The site on this DUF35 domain-containing protein from Chromobacteriaceae posed a problem of mixed chemistry. Its strands and loops placed polar and charged groups beside hydrophobic ones, so an antibody Fv had to cover the surface while replacing the hydrogen bonds of the water it displaced. All structures and binding effects described here came from computational prediction, not from experiment.

Target sequence: MLSTVCADEFTKRLGQTCLFECSQGTTLRLTIQAVELRPLARLPRKPAGRTPFVVALVSEEPTVLADAVGRLSFTAPDKPGPALEQVWIGRVIPAGRDPAFAYFQLPFN

Starting Fv: VH: QITLKESGPTLVKPTQTLTLTCTVSGFSLKYRDVNWIRQPPGKALEWLGVIHEDDDKKYNAAFMSRLTITKDNSKNQVVLTMNNMDPVDTATYYCAREILPGKSLYLKYWGQGTLVTVSS VL: DIQMTQSPSSLSASVGDRVTITCKASQDIESYVAWYQQKPGKAPKLLIYDASRLHTGVPDRFSGSGYGTDFTFTISSLQPEDIATYFCQQTKSDPGTFGQGTKLEIK

This is the structural model for those sequences.
């Protein structure tokens, strides 16, 4: 369940490739570039639950994909895990990073 | 097309300072890291250090007392400076860049290498 | 620093043979291993990353496997153009240390 996914699932896979399968049939190989904890995004009166975080992803190949919903699979054989269904990713600007690559964010609130 | 090219070849006398320039093309130093690696004749590769896109630097502890890496983004140049050269420092020196963001230690792009000879 | 111990240091084989080279890491590096080919007088060429992922354009007779501390590089059927020195690199943490290399020759 997406509600139980913690930042550790991504930090242990930093630098690894995962597969994103868009519901429209497009697939994209994404490298997990960073995980950023967002504790200030937590609602003041609901301290229970996971710390919010954002996963920074970079595409290994050119893409026109923008914001999309799809299935995220962990493809590295050394860190297996269940695929994440109905995951939202959003395309973001490079923001000082190499503009030759496409960048995405995957938020978990 | 991504290229890196080291200056040289260079002949240096013992105790002198080595300066090597890596000139890059096809990418910007504002966005990507450059590593320096050397290979003594017939021996293993030795990682020397890296300069990151934001000018942060890391050096191999064995060399850090005499090693400096700097860059000039506008000139597409990365400069290695190594003080107090010794004949044991005779090697081919390479500059290299990572395969893609997020896989920073996987060195895809290498210069042709430059021979540095330390001899009196 | 994480040491990579590579074996054998040299190897002689015939065209068509299966060639195997190993690396052992001094500590658990998961799958963070690269393999390079270096021909005489040339810069190294990246063949394999993430222990088993073949880099684009690399022939499929090359393969890699392993996890943790023990890693294997294989050429399934040796070709004349495969004469080179091969080396592994741990890529888990700085400094990205290299194995000492395996010189491959044709009999």
């Amino acid at each position: 369940m997406l509600s139980t996914v913690c930042a550790d699932e991504f930090t242990k896979r930093l630098g690894q490739t995962c597969l994103f399968e868009c519901s429209q049939g497009t697939t994209l190989r994404l490298t997990i570039q960073a995980v950023e904890l967002r504790p200030l995004a937590r609602l003041p009166r609901k301290p229970a639950g996971r710390t919010p975080f954002v996963v920074a992803l970079v595409s290994e190949e050119p893409t026109v994909l923008a914001d999309a919903v799809g299935r995220l699979s962990f493809t590295a054989p050394d860190k297996p895990g269940p695929a994440l269904e109905q995951v939202w990713i959003g395309r973001v600007i490079p923001a000082g990073r190499d503009p030759a690559f496409a960048y995405f964010q995957l938020p978990f609130n | 097309q991504i290229t890196l090219k080291e200056s040289g070849p260079t002949l240096v006398k013992p105790t002198q300072t080595l300066t090597l320039t890596c000139t890059v093309s096809g990418f910007s130093l504002k966005y990507r890291d450059v590593n320096w690696i050397r290979q003594p004749p017939g021996k293993a590769l030795e990682w020397l250090g890296v300069i990151h896109e934001d000018d942060d630097k890391k050096y191999n502890a064995a060399f850090m007392s005499r090693l400096t890496i700097t860059k000039d983004n506008s000139k597409n140049q990365v400069v290695l400076t190594m003080n107090n050269m010794d004949p044991v420092d005779t090697a081919t020196y390479y500059c290299a860049r990572e395969i893609l963001p997020g896989k920073s230690l996987y060195l895809k792009y290498w210069g042709q290498g430059t021979l540095v000879t330390v001899s009196s | 620093d994480i040491q990579m111990t590579q074996s054998p240091s040299s190897l002689s084989a015939s065209v068509g043979d299966r060639v195997t080279i190993t690396c052992k890491a001094s500590q658990d590096i998961e799958s963070y291993v690269a393999w390079y080919q270096q021909k005489p007088g040339k810069a190294p060429k990246l063949l394999i990353y993430d222990a088993s992922r073949l880099h684009t354009g690399v022939p499929d007779r090359f393969s890699g496997s392993g996890y943790g501390t023990d890693f294997t590089f294989t050429i399934s059927s040796l070709q004349p153009e495969d004469i080179a020195t091969y080396f592994c690199q741990q890529t888990k943490s700085d400094p990205g240390t290299f194995g000492q290399g395996t010189k491959l020759e044709i009999k």

Numbering is sequential along each chain. Binder residues carry the prefix VH or VL, and unprefixed residues belong to the target.

The first candidate combined VH H52Y, VH K103R, VL S31T and VL Y32R. VH H52 had no stable contact, VH K103 hydrogen-bonded to G15 and T17, VL S31 grazed Q16 and D78, and VL Y32 lay against Q16 while bonding to the L14 backbone. The set was predicted to weaken binding, so the starting Fv remained the working design. No reliable pose emerged to show why.

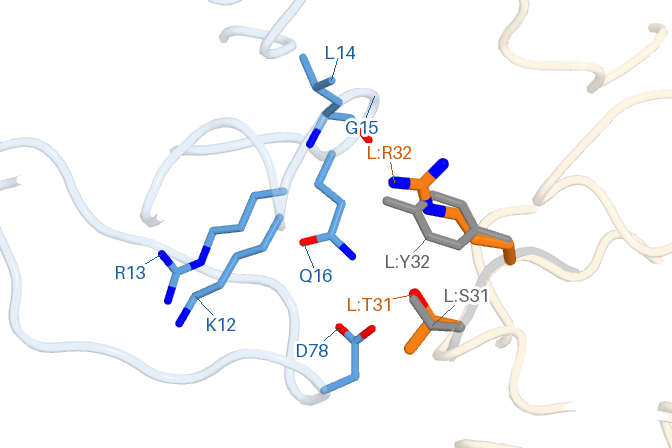
VL Y32R and VL S31T are overlaid on the earlier pose near L14, Q16 and D78, with old side chains gray, new ones orange and target residues blue. Throughout, dashed lines are the polar contacts of just the one model drawn; some don't hold up in repeat predictions, and the text doesn't count them.

Next came VH I99R, VH L100V, VL R53W and VL H55R. VH L100 rested on T31, E60 and F101, and VL R53 touched T17 close to the like-charged R29, while the other two had no steady partner. A large improvement in binding was predicted, and all four mutations entered the working design. VH R99 hydrogen-bonded to T17 and T31 and formed a salt bridge with E60, as VH K108 now also did with E60. VL W53 spread across T17, C18, L19, R29 and T75 to P77. VH V100 retained T31 and E60, VL R55 stayed unengaged, and VH K103 lost its contacts. Better charge pairing and broader burial probably contributed, although no single mutation could be credited.

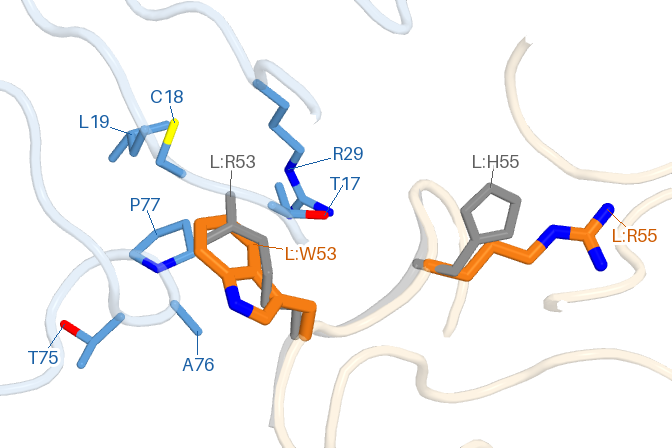
VL R53W and VL H55R are shown with T17, L19, R29 and P77, the old binder overlaid on the new pose.

VH G102L and VL L54R replaced a glycine that skimmed Q33 and a leucine whose backbone bonded to R29. Predicted to impair binding, the pair was dropped. VH L102 reached T31, Q33 and V58, and VL R54 kept the backbone bond, but hydrogen bonds from VH P101 to Q33 and from VL S31 and VL D50 to Q16 were lost. The added packing may not have repaid those losses.

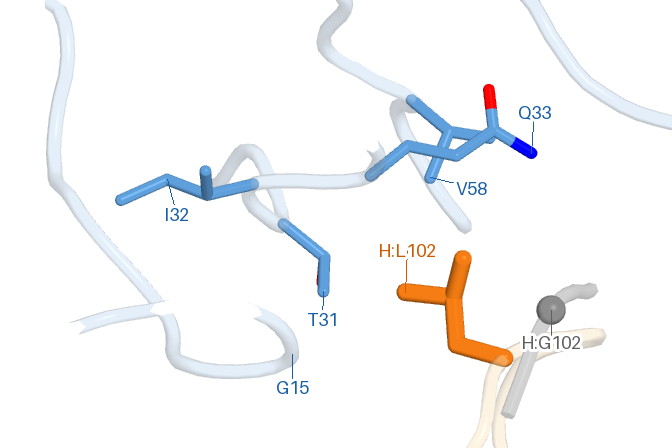
VH G102L is shown beside T31, Q33 and V58.

Another candidate carried VH V100I, VH G102N, VL S31T and VL W53F. The valine touched T31 and E60, the glycine bordered Q33, the serine hydrogen-bonded to Q16, and the tryptophan covered the patch around L19. Binding was predicted to weaken sharply, and none was kept. The complex could not be placed with confidence, so crowding in CDR-H3 and reduced aromatic coverage were only possibilities.

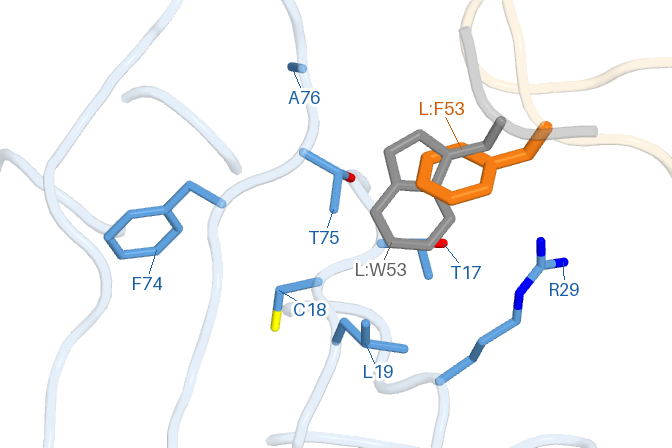
VL W53F is shown among T17, L19, R29 and T75.

VL Y32R was then paired with VL L54R, altering the tyrosine at L14 and Q16 and the leucine at R29. Predicted binding was essentially unchanged, and the working design stood. Both arginines reproduced the old contacts, which suggested some tolerance at these positions, although VL S31 and VL D50 each gave up a bond to Q16.

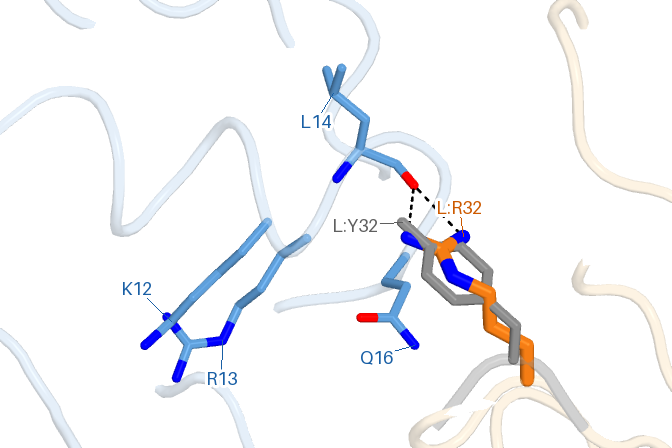
VL Y32R is shown near K12, L14 and Q16.

In CDR-H1, VH K30T changed a residue without a steady partner, and VH R32S removed an arginine that lay against F101 and formed a salt bridge with D98. Together they were predicted to strengthen binding, and both were adopted. VH T30 remained unengaged, VH S32 only brushed D98, and VL D50 lost its hydrogen bond to Q16. These contacts did not explain the gain, though an exposed salt bridge often yields little once desolvation is paid for.

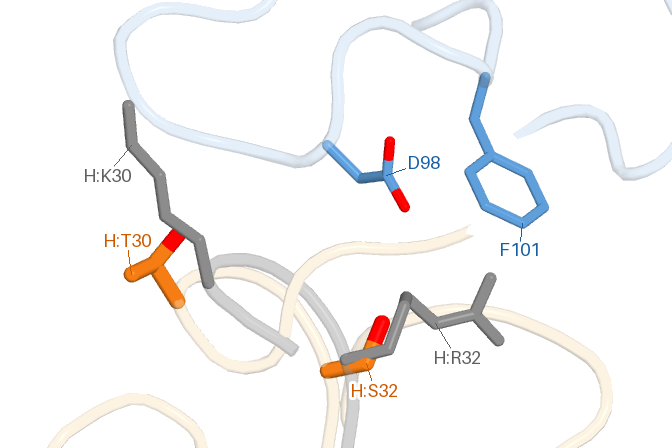
VH R32S and VH K30T are shown with D98 and F101.

VH V100I and VH G102N returned alongside VH K108Y and VL D50H. The valine now touched T31, V58 and E60, the glycine still bordered Q33, the lysine paired with E60, and the aspartate lay against Q16 and hydrogen-bonded to T17. This combination was predicted to impair binding severely and was discarded. It gave no dependable pose, but removing charged partners of E60 and T17 was a plausible cost.

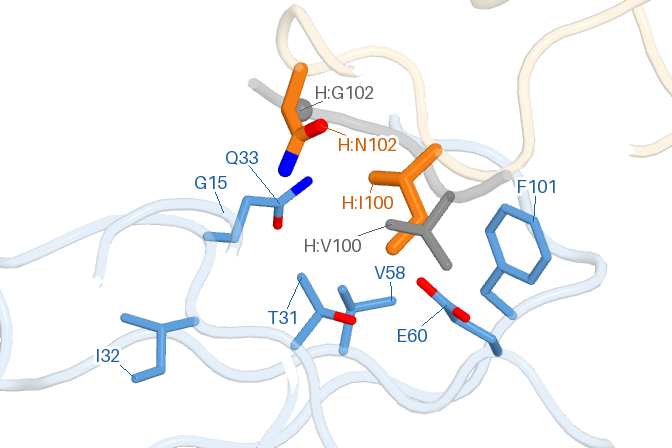
VH V100I and VH G102N are shown near T31, Q33, V58 and E60.

VH G102L and VL L54R were tried again on the updated working design, where the glycine still grazed Q33 and the leucine backbone held R29. The prediction was weaker binding, and neither was retained. VH L102 now contacted only Q33. VL T56 gained a bond to E61, but VH V100 left V58 and VL S31 lost its backbone bond to Q16. Since VL L54R had been tolerated in another pairing, bulk at VH 102 was the likelier cause.

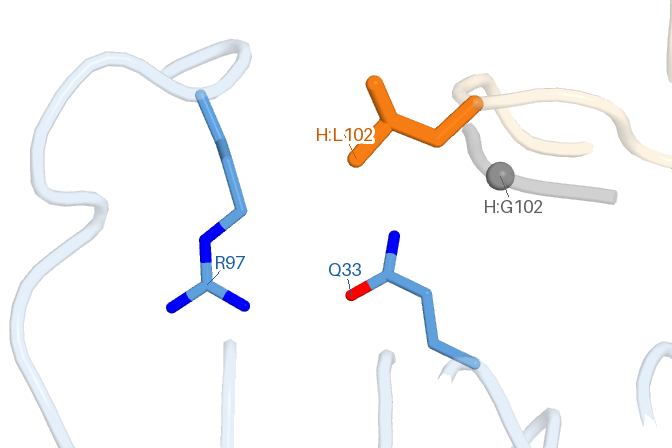
VH G102L is shown with Q33 and R97.

VH Y106F removed the hydroxyl from a tyrosine that lightly touched G15 and Q16, while VL K92Y replaced a lysine with no stable contact. Binding was predicted to be greatly impaired, so the working design was left alone. VH F106 grazed only G15, VL Y92 found no partner, and the VL S31 backbone bond to Q16 disappeared. Such small differences did not account for so large an effect.

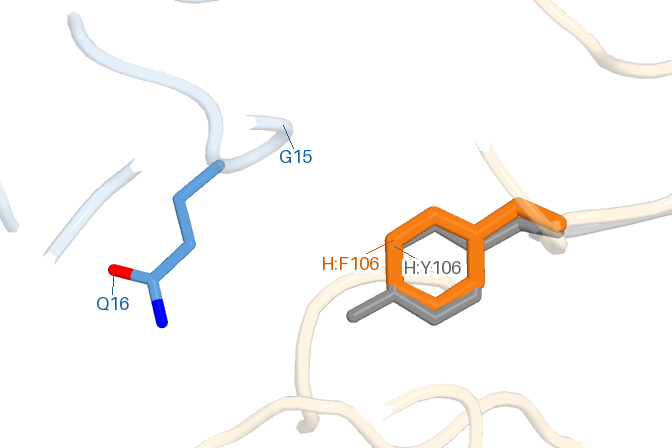
VH Y106F is shown beside G15 and Q16.

The following candidate joined VL S31I to VL Y32R. The serine bonded to Q16 through backbone and side chain, and the tyrosine rested on Q16 while bonding to the K12 and L14 backbones. The pair was predicted to weaken binding and was set aside. VL I31 merely leaned on Q16, and VL R32 kept L14 and Q16 but lost K12. Thinning the hydrogen bonds at both neighbours at once may have been responsible.

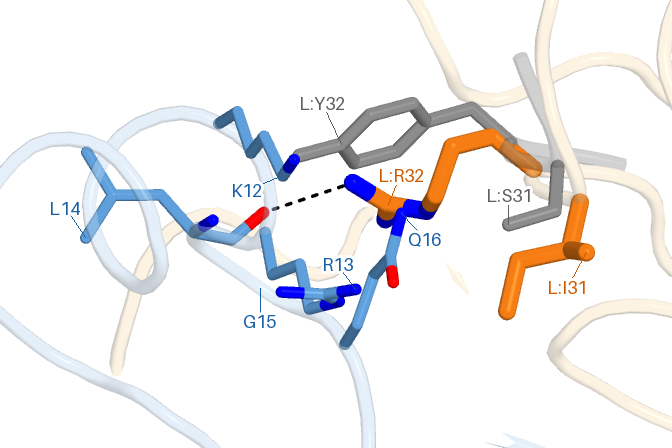
VL Y32R and VL S31I are shown near K12, L14 and Q16.

VH V100K and VL D50H altered the valine against T31, V58 and E60 and the aspartate at Q16 and T17. Much weaker binding was predicted, and both were rejected. With no trustworthy pose, the cause remained uncertain. Lysine may have suited the partly nonpolar surface poorly despite nearby E60, and histidine may not have reproduced the aspartate's hydrogen bonds.

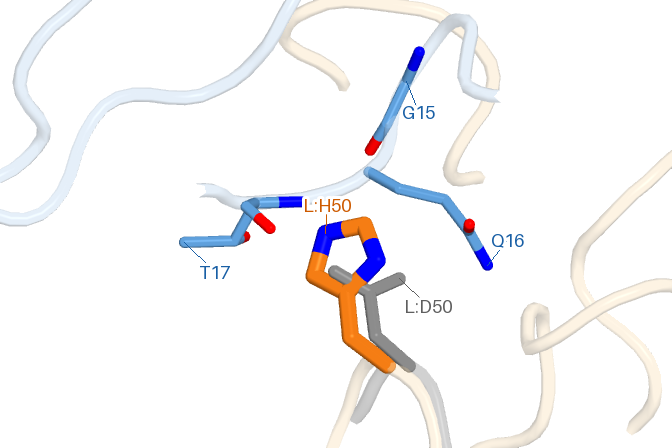
VL D50H is overlaid on the earlier pose beside G15, Q16 and T17.

In CDR-L1, VL E30S replaced a glutamate that by then only brushed K12, and VL V33L changed a residue with no steady target contact. These mutations were predicted to improve binding and joined the working design. Neither new residue engaged the target steadily, so the contacts offered no explanation, though an indirect effect on loop shape was conceivable.

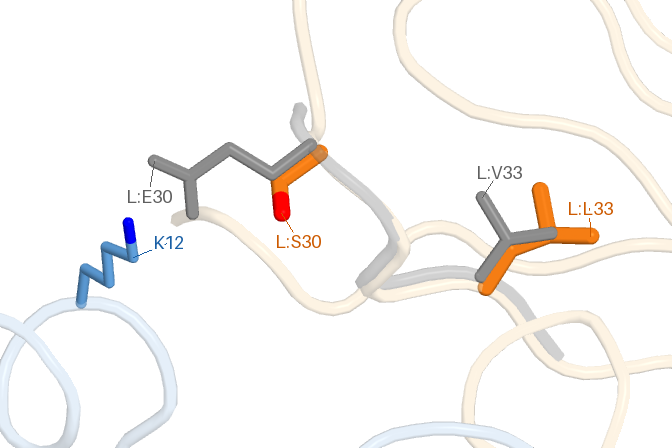
VL E30S and VL V33L are shown with K12.

VH Y106S and VL S52L changed residues in marginal contact with Q16 and A76, respectively. They were predicted to impair binding and were not carried forward. VL L52 settled against A76, while VH S106 lost touch with the target. VH K103 reached L14, and VL S30 gained a bond to Q16 as the VL S31 backbone lost one. Both candidates lacking VH Y106 had fared poorly, hinting at a supporting role, but neither isolated it.

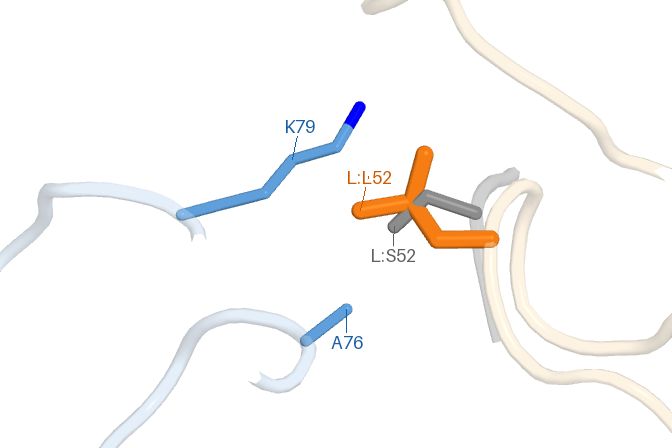
VL S52L is shown near A76 and K79.

VL Y49Q and VL W53L replaced two aromatics: a framework tyrosine that touched T17 and bonded to R29, and the tryptophan spanning strands and loop. The change was predicted to weaken binding greatly, and both aromatics stayed. VL Q49 bonded to T17, while VL L53 reached only T17, R29 and T75. VL D50 lost a bond to T17, and VH Y31 left G96. New links from VL R55 to E60 and VL T56 to R29 apparently could not offset the lost coverage.

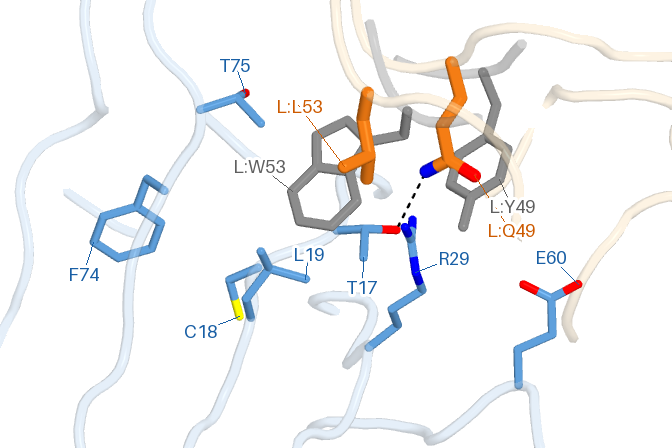
VL W53L and VL Y49Q are shown among T17, L19, R29 and T75.

VH E53D shortened a side chain with no steady partner, and VL S31V replaced the serine bonded to Q16. Predicted binding stayed about level, and the working design was kept. VL V31 rested against Q16 without hydrogen bonds, suggesting that the serine's bonds were not indispensable.

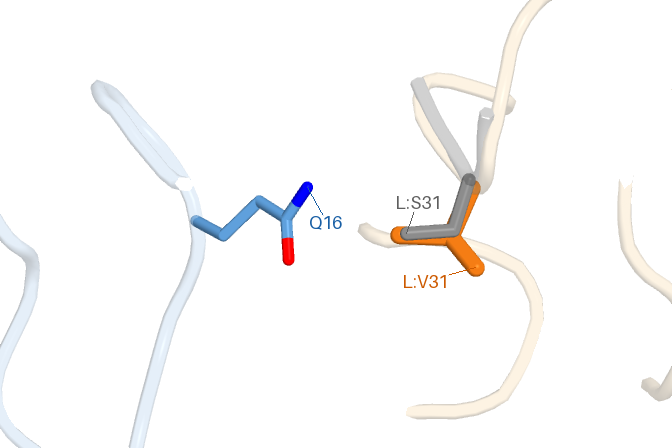
VL S31V is shown beside Q16.

The best design overall thus carried K30T, R32S, I99R and L100V in VH, and E30S, V33L, R53W and H55R in VL. It was predicted to bind far more strongly than the starting Fv, through a confidently modelled interface.

Final Fv: VH: QITLKESGPTLVKPTQTLTLTCTVSGFSLTYSDVNWIRQPPGKALEWLGVIHEDDDKKYNAAFMSRLTITKDNSKNQVVLTMNNMDPVDTATYYCARERVPGKSLYLKYWGQGTLVTVSS VL: DIQMTQSPSSLSASVGDRVTITCKASQDISSYLAWYQQKPGKAPKLLIYDASWLRTGVPDRFSGSGYGTDFTFTISSLQPEDIATYFCQQTKSDPGTFGQGTKLEIK

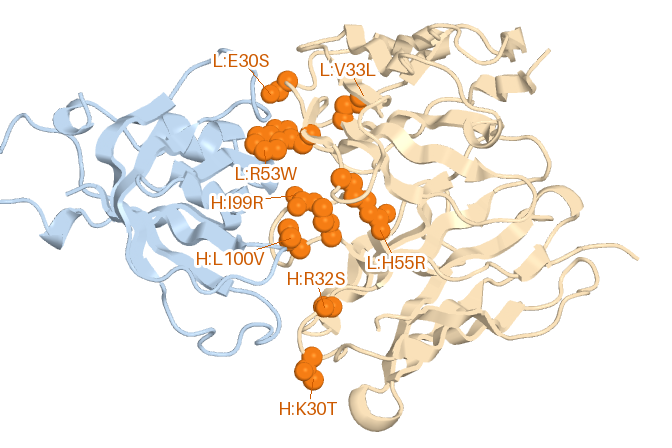
The final complex is shown with the target pale blue, the binder pale orange and the side chains that differ from the start as orange spheres.

The predictions favored a broad aromatic at VL 53, covering the surface between T17, R29 and P77, flanked by VL Y49 and the hydrogen-bond acceptor VL D50. In CDR-H3 they favored positive side chains at VH 99 and VH 108 facing E60, a compact hydrophobe at VH 100, and VH P101 against F101 followed by glycine. Tyrosines at VH 31 and VL 32 held the G96 to P99 loop and the K12 to Q16 stretch, while small polar residues sufficed at VH 30, VH 32 and VL 30. The predictions disfavored candidates that shrank VL W53, enlarged VH 100 or VH 102, or replaced VL D50 or VH Y106. Because the mutations came in groups, these preferences applied most securely to the combinations tried.